# A nanobody against a Spiribacter HPt domain

A histidine is the signature residue of this site, the one that HPt domains typically use to relay a phosphoryl group. Our target is an HPt domain-containing protein from Spiribacter, and the binder is a nanobody.

Target sequence: MNADDFDKEAGLACVEGDEALYEAVLTVFHQQITEEFAELPAALRDGRDAPVARQVHTLKGSAGSVGAKRLEAAASAIDRRLKADQWPLEEALIDELDAALRSAAESLRPMI

Starting nanobody: EVQLVESGGGLVQAGGSLRLSCVASGITLSDNLLAWYRQPPGNERDWVATILGSGTVVADSVKGRFTVSRDNAKNTLYLQMNSLEPEDTATYYCWDKDAKIWGQGTLVTVSS

Here is the predicted structure of the unmutated complex.
């Protein structure tokens, strides 16, 4: 697991050190970022709607819960914009989200 | 005052079903990480099931038998338990990443 993408200590702290729970949440998280959220950057470029905003909010929380610090930061930046009704989004924010998603998925692949 | 209150436990015969509820008050249930734990008599508390964002996962020992869900309008976490076995006998606790307390739990007794 790449330390630039994941802070394992922070992720374990979120689950009070429960290794079995942490492994389970990492498995669910990998599935989410390779399936449910894989097209989220493209959807954000197409426009804002309630389902897309909900996905960003969910991704932010899930990333925080597993210690995916880069991805959490990328999702948080977009979440703040959407909650403040600030759009269109800067392309750089969407590009970073896309890169963080890909990097996190690659970091988790050996562990899944 | 923050409270997590589990309910729905009881005595049930093997093969039966129960639905447990956990109602939160004084705090909104976490948007991203919720779990059920159980503590068999004389043993340590074990992880059972979790919700991460929009995804769910259960422990191998209950796979195919237990389902976890939530109702945001009622601030409630649920555990649907089917095909109960005597080994499922335990006090069941809900857990919220943002809560700082455990509730009293709800006792499930499965008779053979």
């Amino acid at each position: 697991m790449n330390a630039d993408d994941f802070d394992k200590e922070a992720g374990l702290a979120c689950v009070e050190g429960d290794e079995a729970l942490y492994e389970a949440v990492l498995t669910v998280f990998h599935q989410q970022i390779t399936e449910e959220f894989a097209e989220l950057p493209a959807a954000l470029r197409d426009g804002r709607d309630a389902p897309v905003a909900r996905q960003v909010h969910t991704l932010k929380g899930s990333a925080g819960s597993v210690g995916a610090k880069r991805l959490e930061a990328a999702a948080s930046a977009i979440d703040r914009r959407l909650k403040a009704d600030q759009w269109p989004l800067e392309e750089a924010l969407i590009d970073e989200l896309d890169a963080a998603l890909r990097s996190a998925a690659e970091s988790l692949r050996p562990m899944i | 005052e923050v409270q997590l209150v589990e309910s729905g436990g009881g005595l049930v015969q093997a093969g039966g079903s129960l639905r447990l509820s956990c109602v939160a008050s004084g705090i909104t249930l976490s948007d991203n990480l919720l779990a059920w734990y159980r503590q068999p008599p004389g043993n340590e508390r074990d992880w059972v099931a979790t919700i991460l964002g929009s995804g769910t996962v259960v422990a191998d020992s209950v796979k195919g038998r237990f389902t976890v869900s939530r109702d945001n309008a009622k601030n409630t976490l649920y555990l649907q338990m089917n095909s109960l076995e005597p080994e499922d006998t335990a006090t069941y606790y809900c857990w919220d990443k943002d809560a700082k307390i455990w509730g009293q739990g709800t006792l499930v007794t499965v008779s053979s």

Numbering runs sequentially along each chain, without an antibody scheme. Every structure and outcome here is a computed view of the interface, and none is a laboratory measurement.

The histidine, target His57, lies at the edge of a mostly helical surface. Target Leu21, Ala24, Val25, Val28 and Phe29 form a nonpolar patch, with the acidic loop residues Glu16 and Asp18 to one side. All substitutions are in the nanobody, each trial starting from the best design so far.

## Trial 1: Leu52Glu

Leu52, in CDR2, lies against target Val25, Val28, Phe29 and Ser62, with a backbone hydrogen bond to Gln32. With Leu52Glu, binding is expected to fall far below that of the starting design, which we keep. No reliable pose emerges, probably because burying a carboxylate among nonpolar side chains is costly.

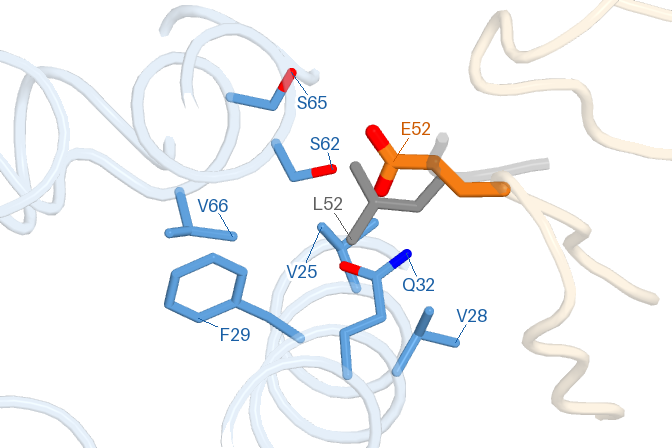
Leu52Glu with target Val25, Val28, Phe29 and Ser62, showing the old side chain in gray, the new one in orange and target residues in blue. The close-ups each come from a single predicted structure, whose polar contacts are dashed; the description keeps to bonds found in a majority of the models.

## Trial 2: Ser54Gly and Val57Glu

In CDR2, Ser54 hydrogen-bonds to target Glu36, and Val57 rests on target Ala24 and Val28. The predicted effect on binding is favorable, and both substitutions are carried forward.

Gly54 only brushes target Gln32, while Glu57 keeps the Ala24 contact. Binder Leu33 now reaches target Val25, and binder Tyr37 packs against target Asp18 and Leu21. The nanobody may be seating better, though neither substitution can be credited alone.

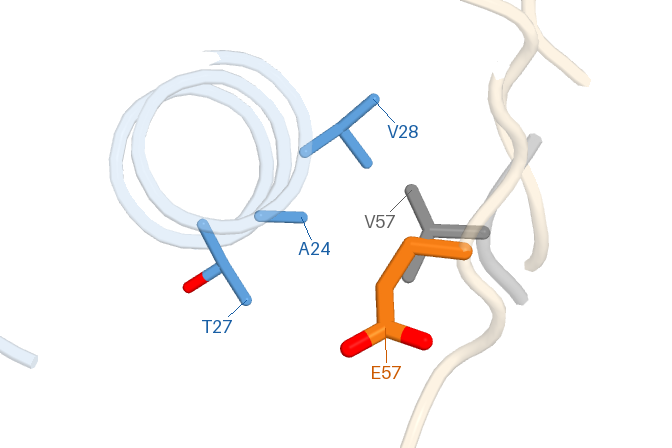
Val57Glu with target Ala24, Thr27 and Val28.

## Trial 3: Trp95Phe

Trp95, in CDR3, covers target Val15 and Leu21 and hydrogen-bonds to Glu16. In the modelled complex, the variant binds much less favorably than the best design so far, so Trp95 stays.

Phe95 makes no stable contact, and binder Asn32, Tyr37 and Leu52 each lose some packing. The smaller ring has no donor for target Glu16, which plausibly loosens the whole interface.

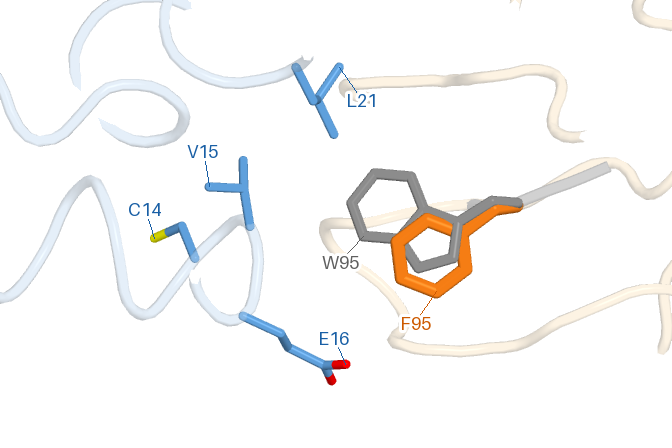
Trp95Phe with target Cys14, Val15, Glu16 and Leu21.

## Trial 4: Leu33His

Leu33, in CDR1, sits against target Val25. Predicted binding deteriorates sharply with histidine, and we keep the leucine. The variant has no dependable pose, suggesting that a flat, polar imidazole is a poor partner for this valine.

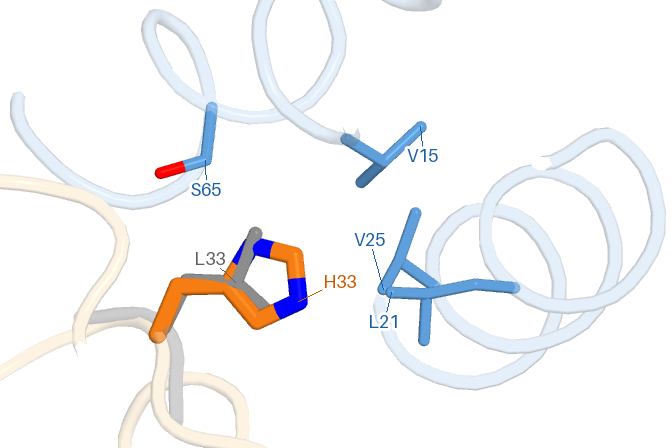
Leu33His with target Val15, Leu21, Val25 and Ser65.

## Trial 5: Ala35Gly and Leu52Ile

Ala35, in CDR1, grazes target Leu21, while Leu52 occupies the nonpolar patch. The prediction is for greatly weakened binding, and neither substitution is kept.

Gly35 has no lasting contact, and Ile52 retains the leucine's partners except target Phe29. Binder Leu33 shifts from target Val25 to Ser65, and despite new packing in CDR3, binder Trp95 loses its hydrogen bond to target Glu16. Either isoleucine's earlier branching or glycine's flexibility could be responsible.

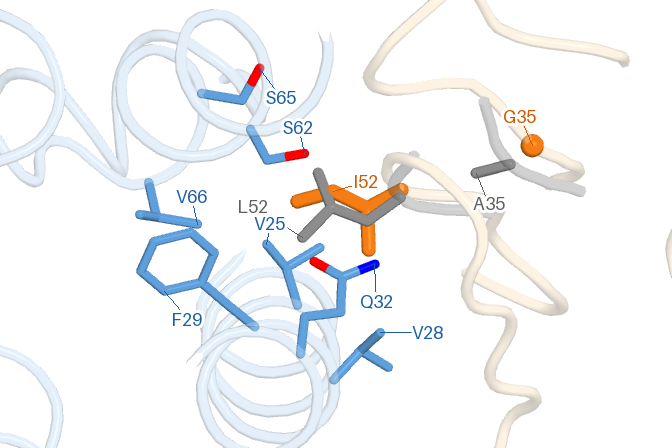
Leu52Ile and Ala35Gly, with target Val25, Val28, Phe29 and Ser62.

## Trial 6: Thr50Pro

Thr50, in CDR2, contacts target Leu21. With proline introduced, the computed affinity rises, and this becomes the best design so far.

Pro50 spans target Leu21, Ala24 and Val25. Binder Leu33 adds target Ser65, while binder Glu57 gives up its packing on target Ala24. A compact ring with no hydroxyl to bury probably suits this nonpolar surface, and it may also stiffen the backbone.

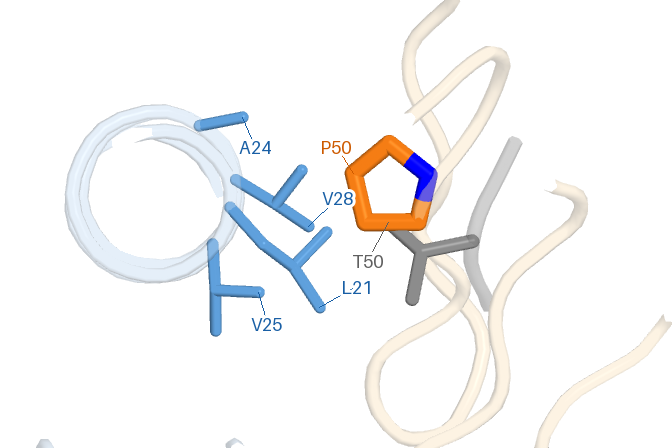
Thr50Pro with target Leu21, Ala24, Val25 and Val28.

## Trial 7: Glu57Phe

Binder Glu57 now only skims target Val28. Once phenylalanine replaces it, binding is expected to decrease, so the glutamate remains. Phe57 does pack against target Ala24, Thr27 and Val28, so the contacts do not explain the loss.

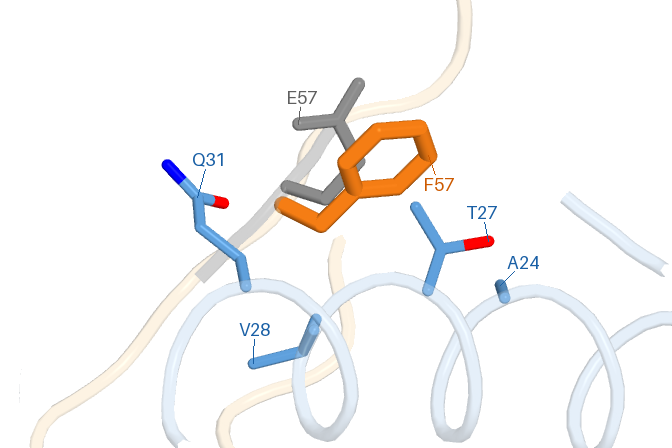
Glu57Phe with target Ala24, Thr27, Val28 and Gln31.

## Trial 8: Pro50Arg, Gly54Ala and Thr56Ala

Pro50 lies on target Leu21, Ala24 and Val25, while Gly54 and Thr56, also in CDR2, lightly touch target Gln32 and Val28 respectively. The modelled effect on binding is strongly detrimental, and the set is dropped.

The complex cannot be placed with confidence. A long, charged arginine on the nonpolar patch is my main suspect, but the alanines may contribute.

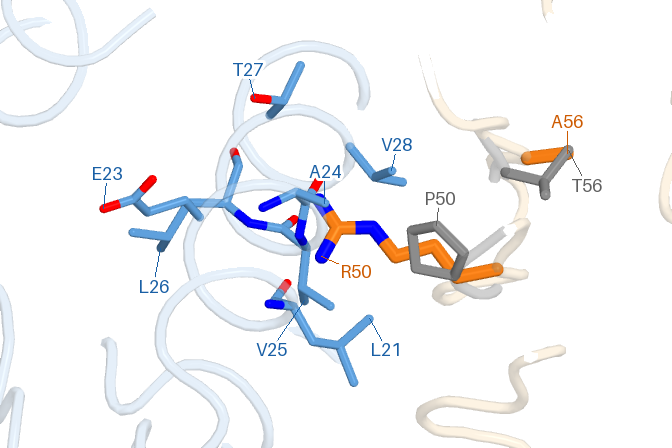
Pro50Arg and Thr56Ala, laid onto the earlier design's pose, with target Leu21, Ala24, Val25 and Val28.

## Trial 9: Asp31Gln and Gly53Lys

Asp31, in CDR1, brushes target His57 and Thr58, and Gly53, in CDR2, sits lightly against target Gln32, Thr58 and Ser62. In the model, this variant binds far less favorably, and both original residues stay.

Gln31 finds no steady partner. Lys53 packs on target Thr58 and makes backbone hydrogen bonds with Gln32 and Ser62, but binder Leu52 loses its own bond to target Gln32. The lysine may displace the loop, although the glutamine could share the blame.

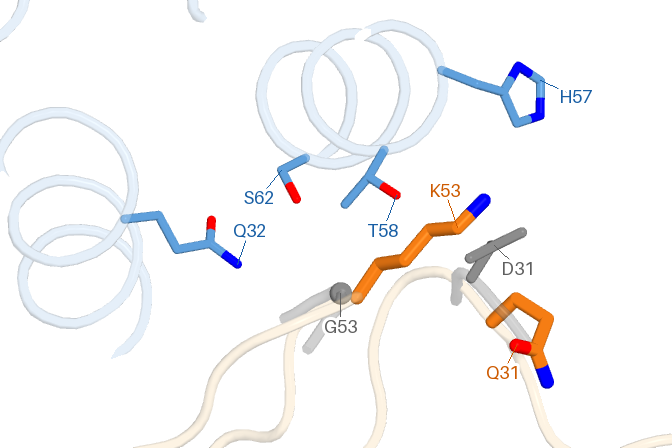
Gly53Lys and Asp31Gln, with target Gln32, His57, Thr58 and Ser62.

## Trial 10: Lys97Trp

Lys97, in CDR3, lies against target Cys14 and Ser65. Computed binding worsens greatly with tryptophan, and the lysine is retained.

Trp97 covers target Cys14, Val15 and Glu16. However, binder Tyr37 loses its hydrogen bond to target Asp18 and its packing on Leu21, and binder Leu33 leaves target Ser65. The bulky indole may shift the nanobody without offering enough in return.

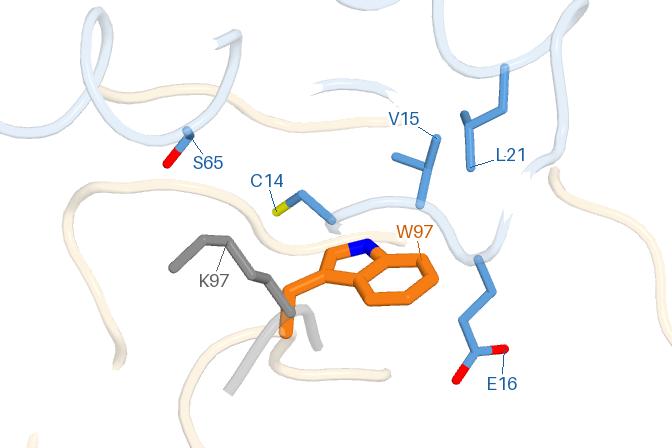
Lys97Trp with target Cys14, Val15, Glu16 and Ser65.

## Trial 11: Thr28Asp, Glu57His and Lys100Val

Binder Thr28, in CDR1, has no regular partner, Glu57 grazes target Val28, and Lys100, in CDR3, grazes target Glu16. Predicted binding is essentially unchanged, and the set is not adopted.

Asp28 and Val100 make no steady contact. The binder's new His57 packs on target Ala24 and Val28, while binder Leu52 slips off target Val25. These positions may be tolerant here, or their effects may cancel.

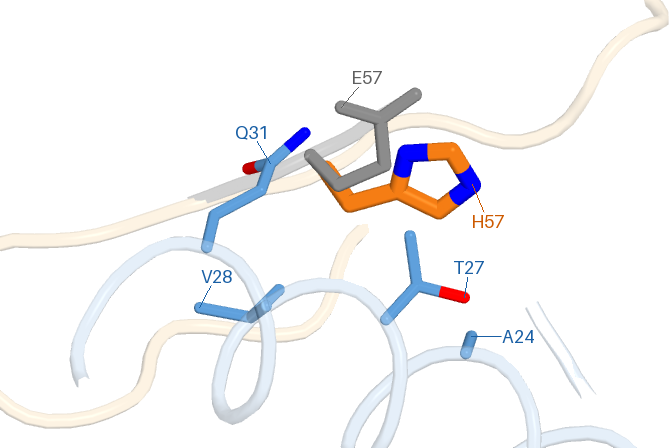
Binder Glu57His with target Ala24, Thr27, Val28 and Gln31.

## Trial 12: Leu33Asn

Leu33 at this point touches target Val25 and Ser65. With asparagine introduced, the modelled affinity falls steeply, so leucine stays. No convincing pose is found. Asparagine is close to leucine in shape, which suggests that the position needs nonpolar character.

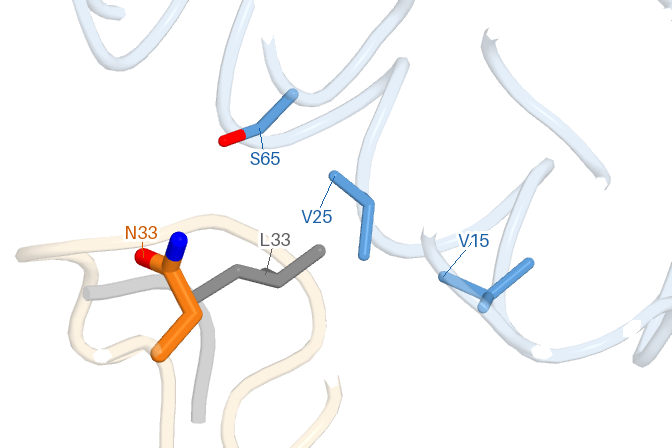
Leu33Asn, laid onto the earlier design's pose, with target Val15, Val25 and Ser65.

## Trial 13: Leu52Met

Leu52 still packs against target Val25, Val28, Phe29 and Ser62, its backbone bonded to Gln32. With methionine there, binding is expected to decrease, and we keep the leucine.

Met52 preserves those contacts and adds packing on target Gln32 and Val66, while binder Pro50 loses target Ala24. The longer, more flexible chain may cost more to order or may nudge its neighbors, outweighing the extra reach.

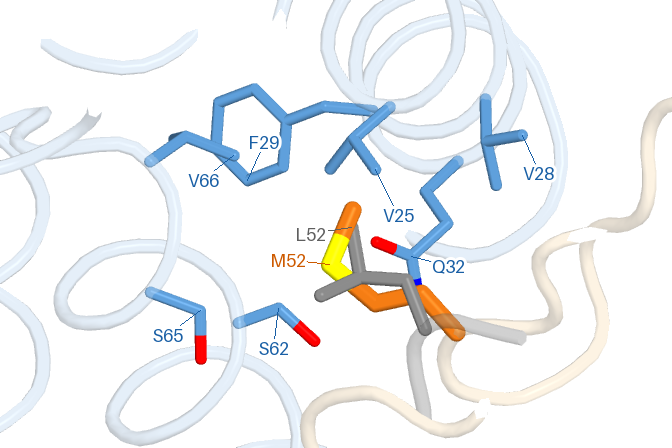
Leu52Met with target Val25, Val28, Phe29, Gln32, Ser62 and Val66.

## Trial 14: Thr28Asp, Trp95Tyr and Lys97Gln

Binder Thr28 has no steady contact. Trp95 packs along target Cys14, Val15 and Glu16, hydrogen-bonding to the last, and Lys97 touches target Cys14 and Ser65. The combined effect on predicted binding is favorable, and all three are carried forward.

Asp28 remains unengaged. Tyr95 packs against target Glu16 and keeps the hydrogen bond. Gln97 rests on target Val15 and hydrogen-bonds to Glu16 and the Cys14 backbone. Binder Asp98 gains a hydrogen bond to target Ser65, and binder Lys100 one to the target's Ala13 backbone.

Against this, binder Tyr37 loses its hold on target Asp18 and Leu21, binder Leu33 leaves target Ser65, and binder Asp46 approaches the like-charged target Asp18. The richer polar network probably outweighs these costs, though no substitution is isolated.

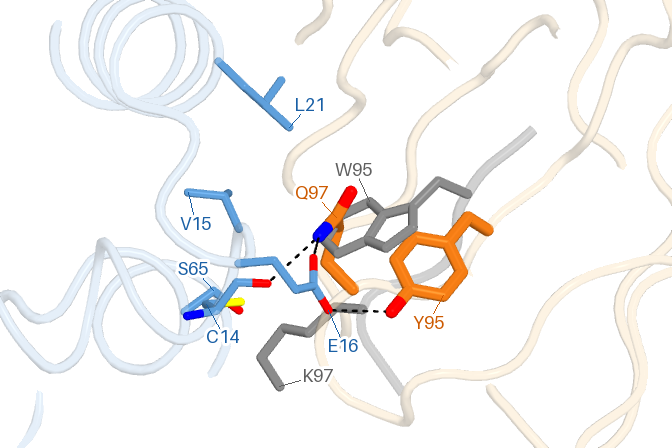
Lys97Gln and Trp95Tyr, with target Cys14, Val15, Glu16 and Ser65.

## Trial 15: Leu33Asn and Gly54Thr

Leu33 rests on target Val25, and Gly54 just reaches target Gln32. The modelled variant binds far less favorably and is set aside. Its pose is uncertain, as it was with Leu33Asn alone, so the asparagine may be enough to explain the result.

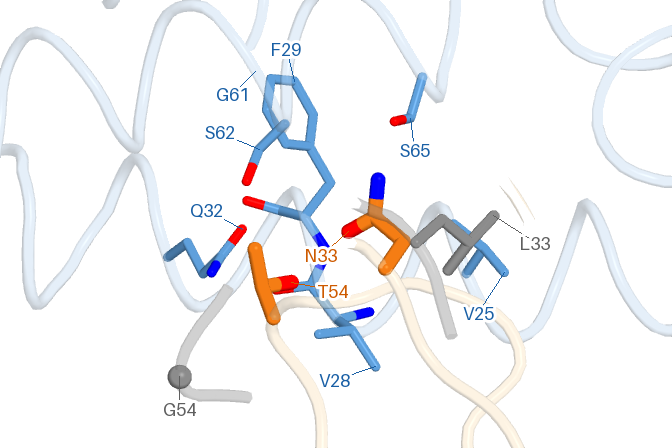
Leu33Asn and Gly54Thr, laid onto the earlier design's pose, with target Val25, Gln32 and Ser65.

## Trial 16: Pro50Thr, Glu57Val and Gln97Lys

These substitutions restore starting residues. Pro50 contacts target Leu21 and Val25, Glu57 skims target Ala24 and Val28, and Gln97 engages target Cys14, Val15 and Glu16. Predicted binding deteriorates severely, and none is kept.

No trustworthy pose remains. Giving up the proline's packing and the glutamine's hydrogen bonds together is a plausible cause, but their shares cannot be separated from the valine's.

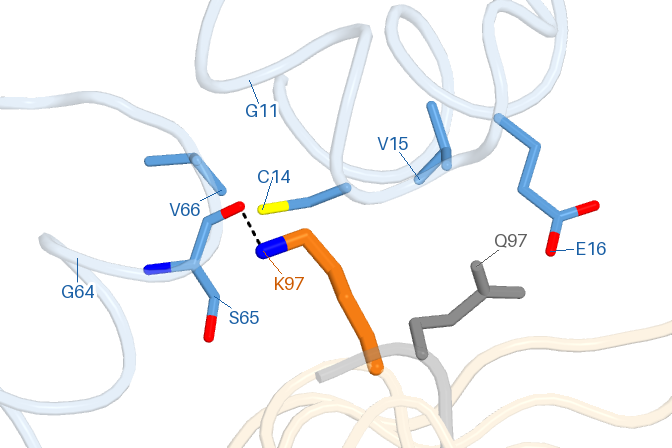
Gln97Lys with target Cys14, Val15, Glu16 and Ser65.

## Trial 17: Pro50Tyr and Leu52Ile

Pro50 sits on target Leu21 and Val25, while Leu52 now packs against target Phe29, Gln32 and Ser62 and keeps its backbone bond. The prediction is for much weaker binding, so both residues stay.

The variant has no well-defined pose. Tyrosine may be too large for the proline's space, and Ile52 has already appeared in a poorly faring pair, so either could be at fault.

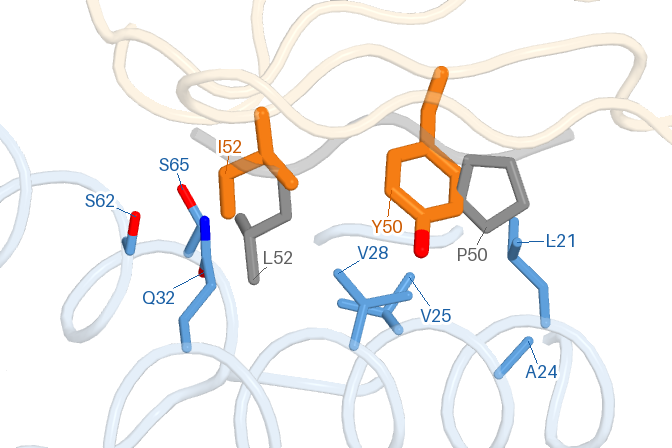
Leu52Ile and Pro50Tyr, with target Leu21, Val25, Gln32 and Ser62.

## Trial 18: Leu33Asp, Gly54Glu and Thr56Ser

Leu33 contacts target Val25, while Gly54 and Thr56 brush target Gln32 and Val28 respectively. With these substitutions, computed affinity drops sharply, and the set is discarded.

Again no reliable pose forms. Asp33 fits the pattern of polar residues faring badly against target Val25, though the CDR2 changes may add to the loss.

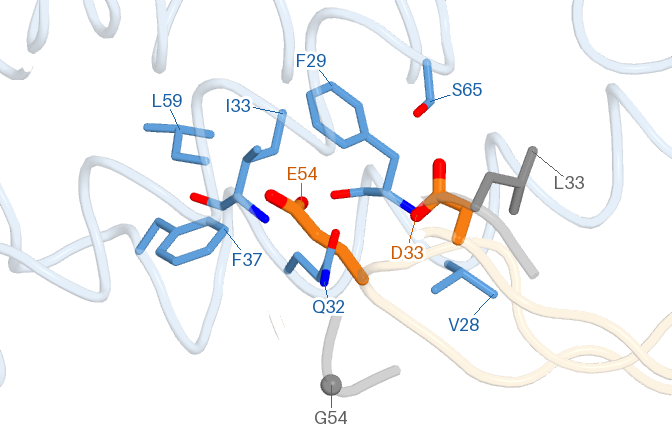
Leu33Asp and Gly54Glu, laid onto the earlier design's pose, with target Val28, Phe29, Gln32 and Ser65.

## Trial 19: Tyr95Arg

Tyr95 packs against target Glu16 and hydrogen-bonds to it. With arginine there, binding is expected to stay about level, and the tyrosine is retained.

Arg95 forms a salt bridge with target Glu16, while binder Lys100 loses its packing on that residue. Tryptophan, tyrosine and arginine can all donate a hydrogen bond and phenylalanine cannot, which suggests that a donor matters more here than an aromatic ring.

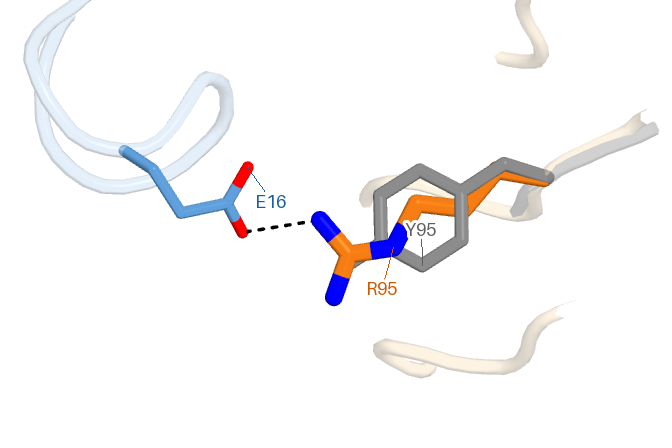
Tyr95Arg with target Glu16.

## What this target wants from a binder

The overall best is the design from trial 14, carrying Thr28Asp, Thr50Pro, Ser54Gly, Val57Glu, Trp95Tyr and Lys97Gln. It is predicted to bind far better than the starting nanobody, with a confidently modelled interface.

Final nanobody: EVQLVESGGGLVQAGGSLRLSCVASGIDLSDNLLAWYRQPPGNERDWVAPILGGGTEVADSVKGRFTVSRDNAKNTLYLQMNSLEPEDTATYYCYDQDAKIWGQGTLVTVSS

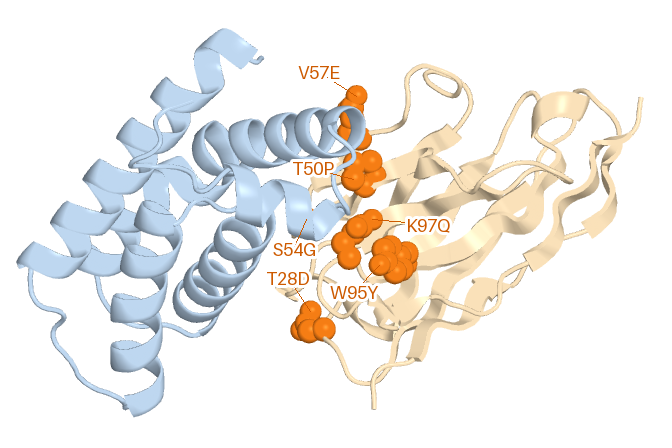
The final complex, with the target pale blue, the binder pale orange and side chains that differ from the start as orange spheres.

On the helical patch, the predictions favor closely fitting nonpolar side chains: binder Leu33 on target Val25, Pro50 on target Leu21 and Val25, and Leu52 against target Phe29, with its backbone bonded to Gln32. Framework Trp47, never varied, covers target Ala20, Leu21 and Ala24.

Around target Glu16, they favor hydrogen-bond donors: tyrosine or arginine at binder position 95, with Gln97 and Lys100 also engaging the nearby target backbone. At the edges, binder Asp31 bonds to target His57, and binder Asp98 to target Ser65.

The predictions argue against polar residues at binder position 33, glutamate or methionine at 52, phenylalanine at 57 or 95, and tryptophan at 97. Large side chains at 50 and 53 and isoleucine at 52 also look unfavorable, though they appear only in combinations. Extra contacts alone are a poor guide, since several larger side chains touch more of this target and still lower the predicted affinity.